Student: The target is a carboxymuconolactone decarboxylase family protein from Catenovulum sediminis: MRQNFFSAQERATLAWTEALTKLTHDDNMDNLRTQMQRHFKDKQIVDITLAICNIDSWNRFVAGFGADVGSYQPGQYS

The starting nanobody, numbered sequentially along its chain, is: QVQLQESGGGSVQAGGSLKLSCAASGRPPLILSLGWFRQAPGQDREFVATIDLGGTTDYADSVKGRFTISRDNAKNTGYLQMNSLKPEDTAVYYCAARVIEAGYLSAIDGYWGQGTQVTVSS

Folding the sequences together gives this model.
Amino acid sequence: MRQNFFSAQERATLAWTEALTKLTHDDNMDNLRTQMQRHFKDKQIVDITLAICNIDSWNRFVAGFGADVGSYQPGQYS
Amino acid sequence: QVQLQESGGGSVQAGGSLKLSCAASGRPPLILSLGWFRQAPGQDREFVATIDLGGTTDYADSVKGRFTISRDNAKNTGYLQMNSLKPEDTAVYYCAARVIEAGYLSAIDGYWGQGTQVTVSS
């Protein structure tokens, strides 16, 4: 574990990512959002959050359909 | 796996300009920081510029005022605009990035591109 080599911005983004991925409802989201706001404007936080949602969607597709889902092309299976 | 591919290198006369690109491909990434490094023959790889996710930049003293790093997060691409090029800027330029890995327990990993040659003739 290399947490001591992460910048404050990286640590805030990592914590935000973990909380949004796990969605355990036990996280203090107000505190996590405040830490993000120390480093990012609100529009940036929305864009970062959309990127996290995209990664998580990809991970769920891979988990559900297997590793080759990443090579999908539109029309590939139709 | 995330792959980084540099482009935009080439030959140019002193005083000229080039723009390098670094495109990330593979699994969807969240790029935390992106940087450019360079290596001239017989020398160690040296830092050129970095940009973090918030847009904060840093530059080596030798390129300040001449080089500009930028990023387009929607395209997962970084850029290095190089103006007022000097023969001393001749090197292989490498892109490097720190990313959150898709499919891992929110890990941060580092990647390097394979490099692009920049040659500046007098």
């Amino acid at each position: 574990m290399r947490q001591n080599f992460f910048s404050a911005q990286e640590r805030a983004t990592l914590a935000w990512t973990e909380a949004l991925t796990k969605l355990t409802h036990d996280d203090n989201m107000d505190n996590l959002r405040t830490q993000m706001q120390r480093h990012f404007k609100d529009k940036q936080i929305v864009d970062i959050t959309l990127a996290i949602c995209n990664i998580d969607s990809w991970n769920r597709f891979v988990a559900g359909f297997g590793a080759d889902v990443g090579s999908y092309q539109p029309g590939q299976y139709s | 796996q995330v792959q980084l591919q540099e482009s935009g290198g080439g030959s140019v006369q002193a005083g000229g300009s080039l723009k390098l690109s670094c495109a990330a491909s593979g699994r969807p990434p969240l790029i935390l920081s992106l940087g450019w490094f360079r290596q001239a023959p017989g020398q160690d790889r040296e830092f050129v510029a970095t940009i973090d996710l918030g847009g904060t930049t840093d530059y080596a003293d030798s390129v300040k005022g001449r080089f500009t790093i930028s990023r387009d997060n929607a395209k997962n691409t970084g850029y290095l605009q190089m103006n007022s090029l000097k023969p001393e800027d001749t090197a292989v330029y490498y892109c490097a990035a720190r990313v959150i890995e898709a499919g891992y327990l929110s890990a941060i990993d580092g990647y390097w591109g394979q490099g692009t040659q920049v040659t500046v003739s007098s």

Tutor: All structures and binding effects here are computed and would need experimental confirmation.

Student: Is L53N+S106A+I108M predicted to improve on the starting nanobody?

Tutor: No, it is a large step backward. Originally, L53 in CDR2 lies against target F40 and I48, its backbone hydrogen-bonded to Q9. In CDR3, S106 meets target E18, and I108 meets F6 and L14. The mutant has no reliable docking position. Putting polar asparagine against a hydrophobic patch may contribute.

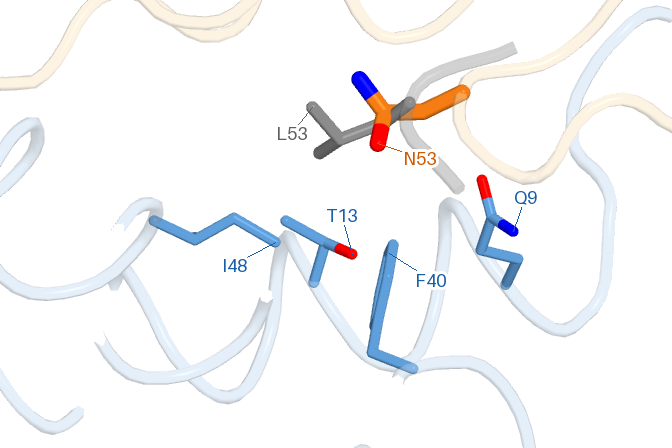
L53N beside target Q9, T13, F40 and I48, with the old side chain gray, the new one orange and target residues blue. The close-ups each come from a single predicted structure, whose polar contacts are dashed; the text follows the consensus of the predictions, so the two can differ.

Student: Is it correct that P29F+Y104N+S106F outperforms the starting design?

Tutor: Correct, as modelled, and it becomes the current lead. F106 extends beyond target E18 to T21 and K22, while positions 29 and 104 contribute little contact. Binder L30 gains target A51, and L105 gains T17 and I55, though I100 leaves T17. Broader nonpolar contact may explain the gain, but no substitution is isolated.

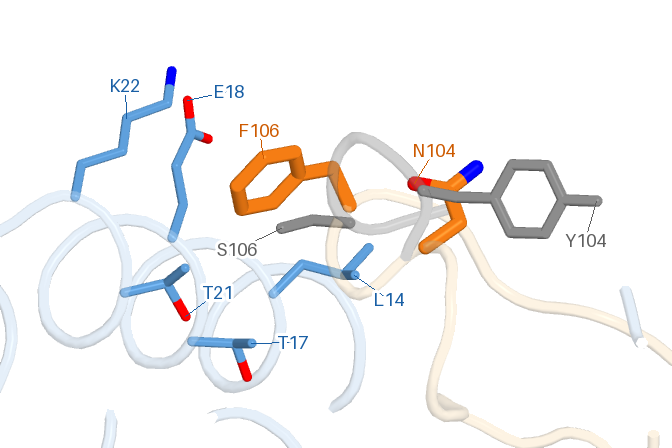
S106F and Y104N with target L14, T17, E18, T21 and K22.

Student: Does I100T+F106Y+Y111F make a better binder?

Tutor: No, a far worse one is predicted. I100 in CDR3 rests against target L14, whereas threonine only grazes I55. Y106 keeps target E18 but loses T21 and K22, and binder L32 loses T13. Position 111 stays clear. Added polarity at the contacting positions plausibly hurts.

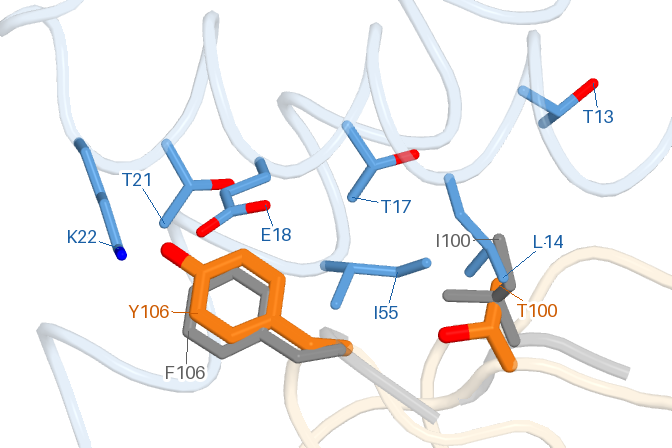
F106Y and I100T with target L14, E18, T21, K22 and I55.

Student: Does R27K+I100T reduce affinity?

Tutor: Yes, predicted affinity falls sharply. K27 in CDR1 keeps arginine's contact with target W58, and binder L105 gains T21, but T100 again loses L14. That recurring loss suggests position 100 needs a hydrophobic side chain.

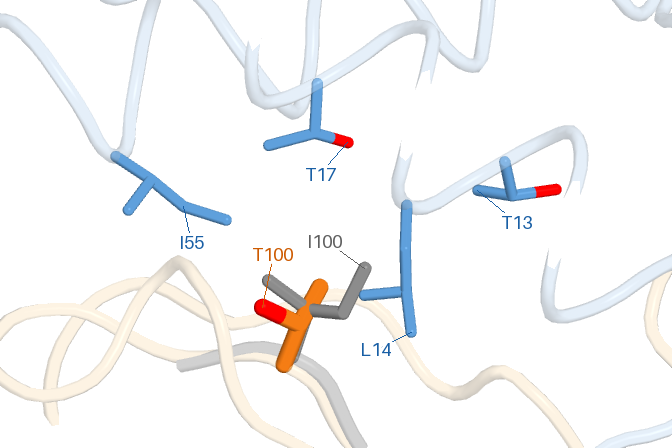
I100T with target T13, L14, T17 and I55.

Student: Would D52T+A96W+A107M improve on the current lead?

Tutor: No, it is a predicted step backward. T52 in CDR2 still hydrogen-bonds to target Q9 but loses aspartate's packing there. Neither W96 nor M107 holds a contact, and binder I108 loses target E10. New hydrogen bonds from binder S33 to E10 and G54 to Q9 apparently cannot compensate.

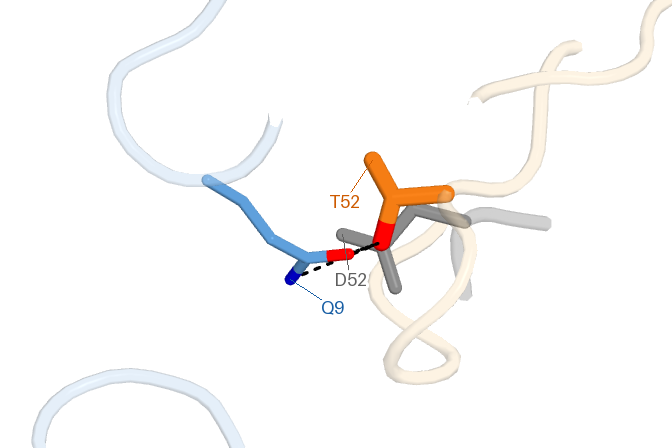
D52T with target Q9.

Student: Am I right that S33V+A102S outperforms the current lead?

Tutor: No, it is modelled to underperform. Position 33 only brushes target E10 either way. A102 sits against target W58, and serine trades this for a backbone hydrogen bond to N59. That may be a poor exchange, or valine may suit CDR1 less well.

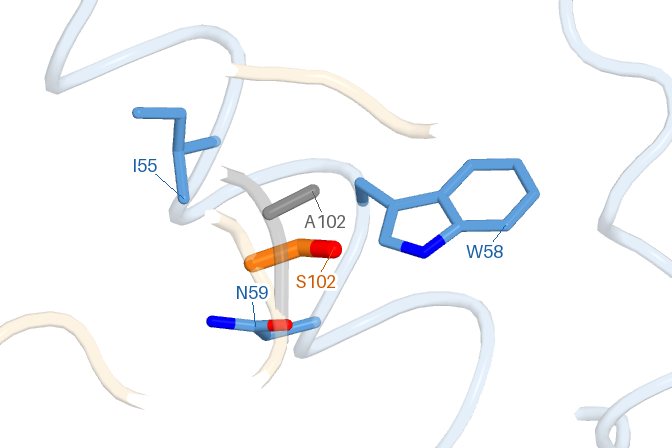
A102S with target I55, W58 and N59.

Student: Does L53F+D109E make a better binder?

Tutor: No, a worse one in the prediction. F53 keeps target F40 and I48 and reaches Q44, but loses the backbone bond to Q9. Position 109 stays clear, while binder L105 gains target T21 and D56. The bulkier ring may displace the CDR2 backbone.

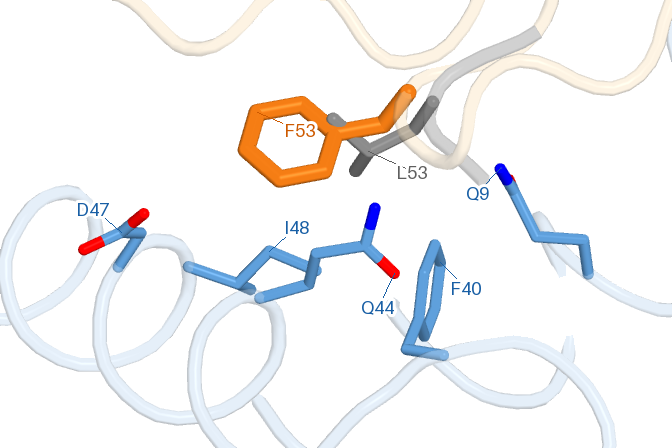
L53F with target Q9, F40, Q44 and I48.

Student: Does R27M+G103Q lower affinity?

Tutor: No, computed affinity seems steady, so the current lead stays. M27 lies against target W58 as arginine does, suggesting that this contact needs no charge. Q103 loses glycine's backbone bond to target N59, at little apparent cost.

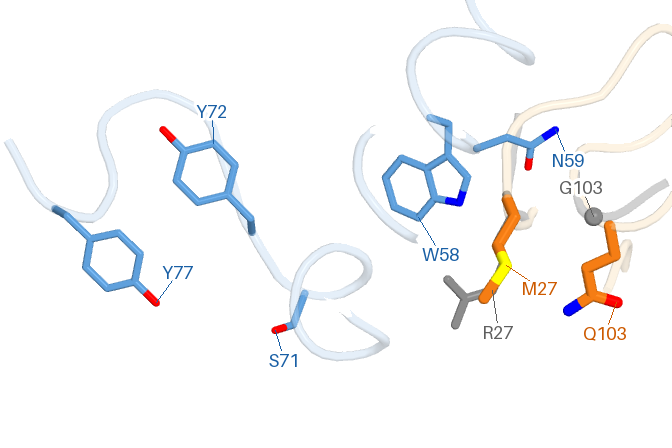
R27M and G103Q with target W58 and N59.

Student: Is S33G+L53I expected to be an improvement?

Tutor: No, a step backward. G33 loses a faint contact with target E10, and binder L105 gains D56. I53 retains target F40 and I48 but, like phenylalanine, loses the bond to Q9. Leucine's shape may be what allows packing and hydrogen bonding together.

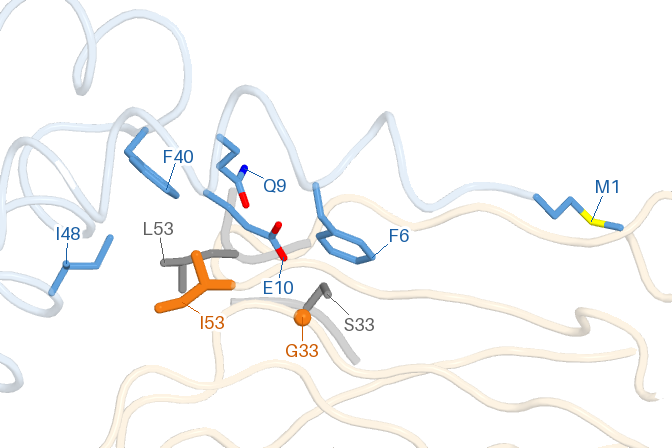
L53I and S33G with target Q9, E10, F40 and I48.

Student: Is it correct that P28S+L30I beats the current lead?

Tutor: Incorrect; it is predicted to underperform badly. In the current lead, P28 rests against target I55 and W58, and L30 against A51. The mutant's placement is too uncertain to assign contacts. Losing proline's rigid, nonpolar ring could unsettle CDR1, as could altered branching at 30.

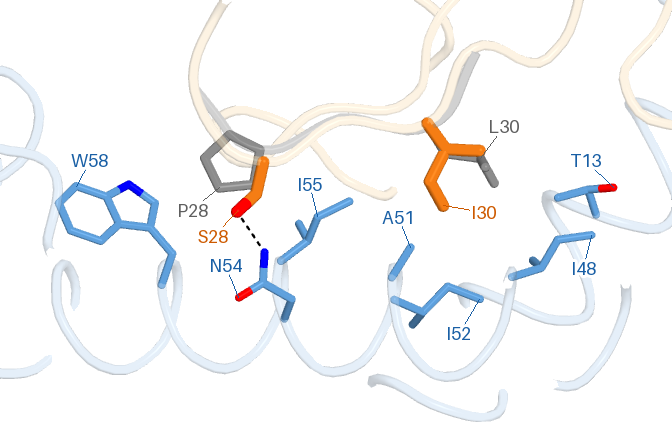
L30I and P28S with target A51, I55 and W58.

Student: Does P28Y+L30E+G35H make a better binder?

Tutor: No, a much worse one is expected, again without a dependable pose. Glutamate would bring charge to the nonpolar contact with target A51, and tyrosine would add bulk near I55 and W58. G35 has no lasting target contact, so histidine might instead affect the nanobody's fold.

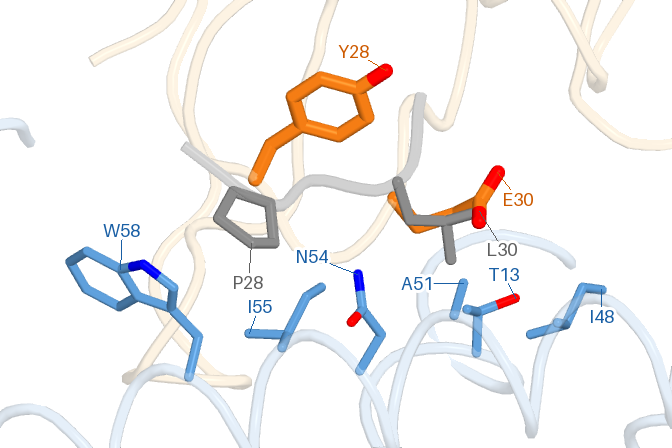
P28Y and L30E, laid onto the earlier design's pose, with target A51, I55 and W58.

Student: Does L30F+L53F+L105F reduce affinity?

Tutor: Yes, modelled affinity drops steeply. F30 adds target I48 to A51. F53 adds target Q44 and D47 but loses the Q9 bond, and F105 exchanges T17 and I55 for N59. The rings touch more residues, yet probably fit less well than the leucines.

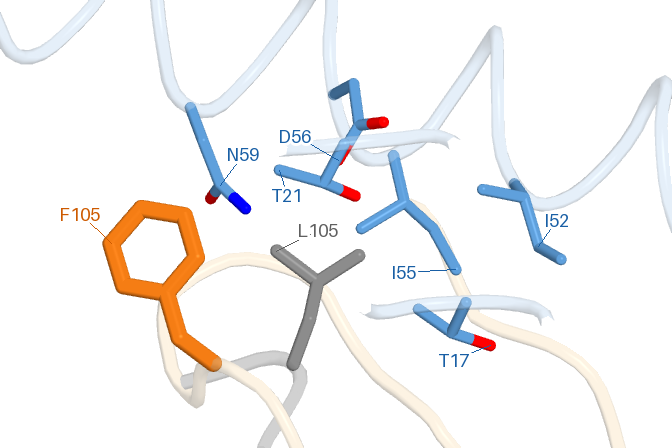
L105F with target T17, I55 and N59.

Student: Would F29Y+G54L be an improvement?

Tutor: No, a large predicted setback. Position 29 still skims target I55. Binder G54 lies lightly against target Q9, H39, F40 and Q44. Leucine there engages F40, but binder L53 loses its Q9 bond, and the backbone bond to target N59 moves from G103 to A102. Leucine may be too large for this corner.

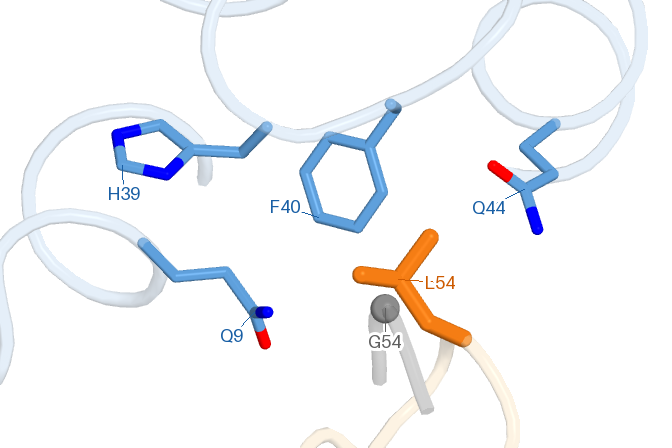
G54L with target Q9, H39, F40 and Q44.

Student: Am I right that G103D+F106T outperforms the current lead?

Tutor: No, predicted performance is on par, and neither substitution is kept. D103 loses the bond to target N59, and T106 gives up E18, T21 and K22, only grazing L14. Binder A102 and L105 pick up N59 and T21 respectively, perhaps compensating. A ring at 106 therefore seems dispensable.

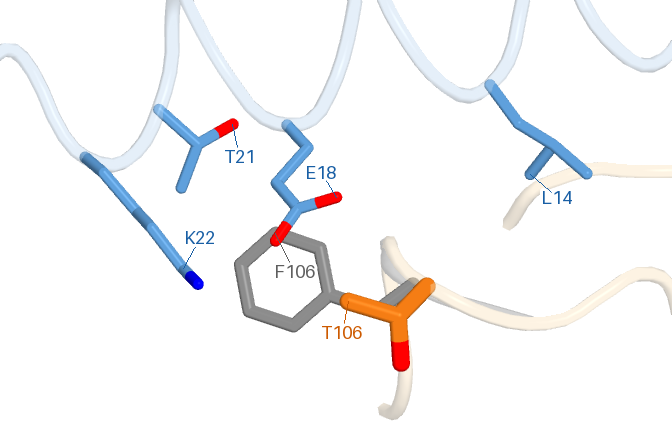
F106T with target L14, E18, T21 and K22.

Student: Does G54A+F106M make a better binder?

Tutor: Yes, it is predicted to, and it becomes the current lead. A54 nestles against target F40 and gains a backbone hydrogen bond to Q44, while binder L53 keeps its Q9 bond. A methyl group seems to fit where leucine does not. Flexible M106 retains target E18 and T21 but releases K22, and may share the credit.

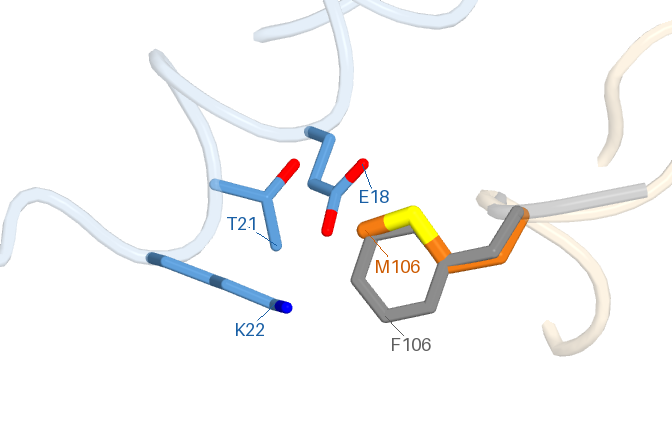
F106M with target E18, T21 and K22.

Student: Does D52N+A107P lower affinity?

Tutor: Yes, computed affinity falls a long way. N52 preserves aspartate's contacts with target Q9, and P107 meets F6, as does binder R98. However, binder A54 loses its Q44 bond, L105 loses I55 and M106 loses E18. Proline may distort CDR3, or the charge at 52 may matter.

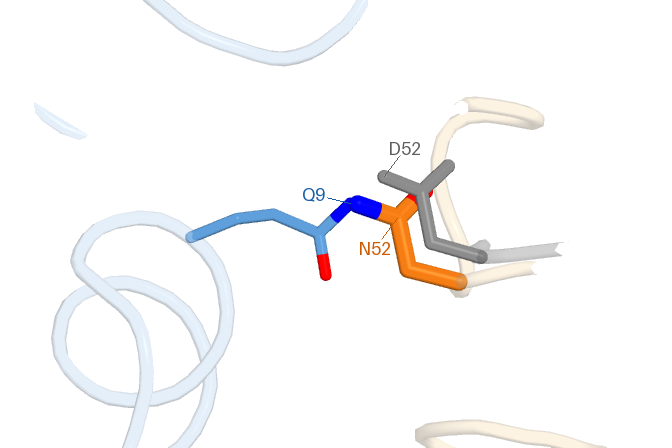
D52N with target Q9.

Student: Is P28W+F29T expected to improve on the current lead?

Tutor: No, it is a step backward. W28 keeps target N54 and W58 but loses I55, which position 29 still only brushes. Binder R27 and A102 lose target W58, and L30 loses A51, although I100 gains T17. The large ring may disturb its neighbours' fit.

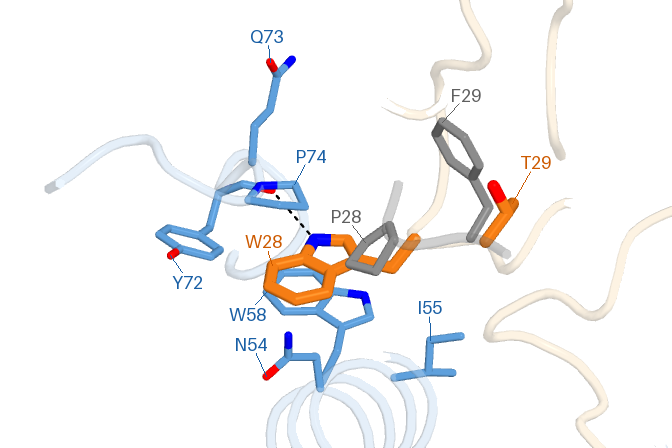
P28W and F29T with target N54, I55 and W58.

Student: Is it correct that E101L+A102N outperforms the current lead?

Tutor: Correct, as modelled, so both are kept. E101 only grazes target I55, whereas L101 forms a backbone hydrogen bond to N59. N102 gives up target W58 for light contact with I55 and N59. Binder R27 also bonds to N59 and M106 gains L14, while G103 loses N59 and L105 loses T17 and I55. Removing a charge near hydrophobic I55 may help, but these mixed changes leave the cause unclear.

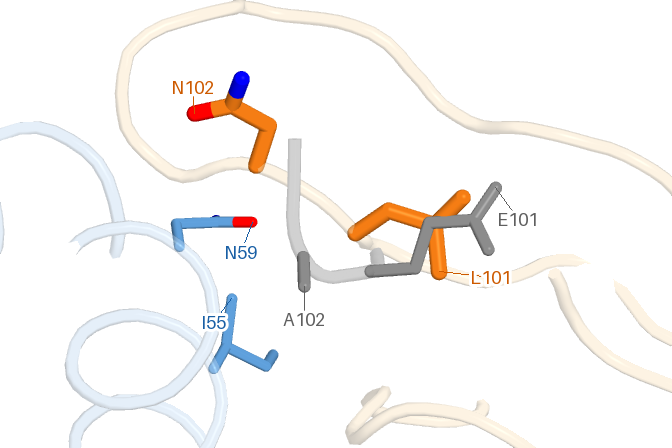
A102N and E101L with target I55 and N59, the old binder laid onto the new pose.

Student: Which design is best overall?

Tutor: This last mutant, carrying P29F+G54A+E101L+A102N+Y104N+S106M. It has a confidently modelled interface and is predicted to bind far better than the start: QVQLQESGGGSVQAGGSLKLSCAASGRPFLILSLGWFRQAPGQDREFVATIDLAGTTDYADSVKGRFTISRDNAKNTGYLQMNSLKPEDTAVYYCAARVILNGNLMAIDGYWGQGTQVTVSS

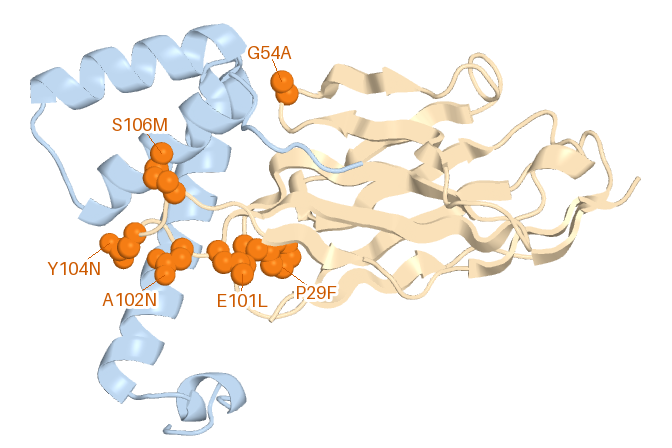
The final complex, with the target pale blue, the binder pale orange and side chains that differ from the start as orange spheres.

Student: What does this target want from a binder?

Tutor: The predictions favor closely fitting nonpolar side chains supported by hydrogen bonds. In CDR1, that means proline at 28 against target N54, I55 and W58, leucines at 30 and 32 against A51 and T13, and a long side chain at 27 beside W58. In CDR2, they favor aspartate at 52 and leucine at 53, both bonding to target Q9, with leucine covering F40 and I48, and a small alanine at 54 beside F40 and Q44.

In CDR3, R98 keeps a salt bridge to target E10, isoleucines at 100 and 108 cover the patch around L14, and L101's backbone bonds to N59. Methionine suits 106, though that position and 103 seem more tolerant.

Since every mutant combines substitutions, individual preferences remain inferences. The predictions argue against replacing P28, L30 or L53, putting threonine at 100 or bulk at 54, and enlarging side chains at the expense of the backbone bond to target Q9.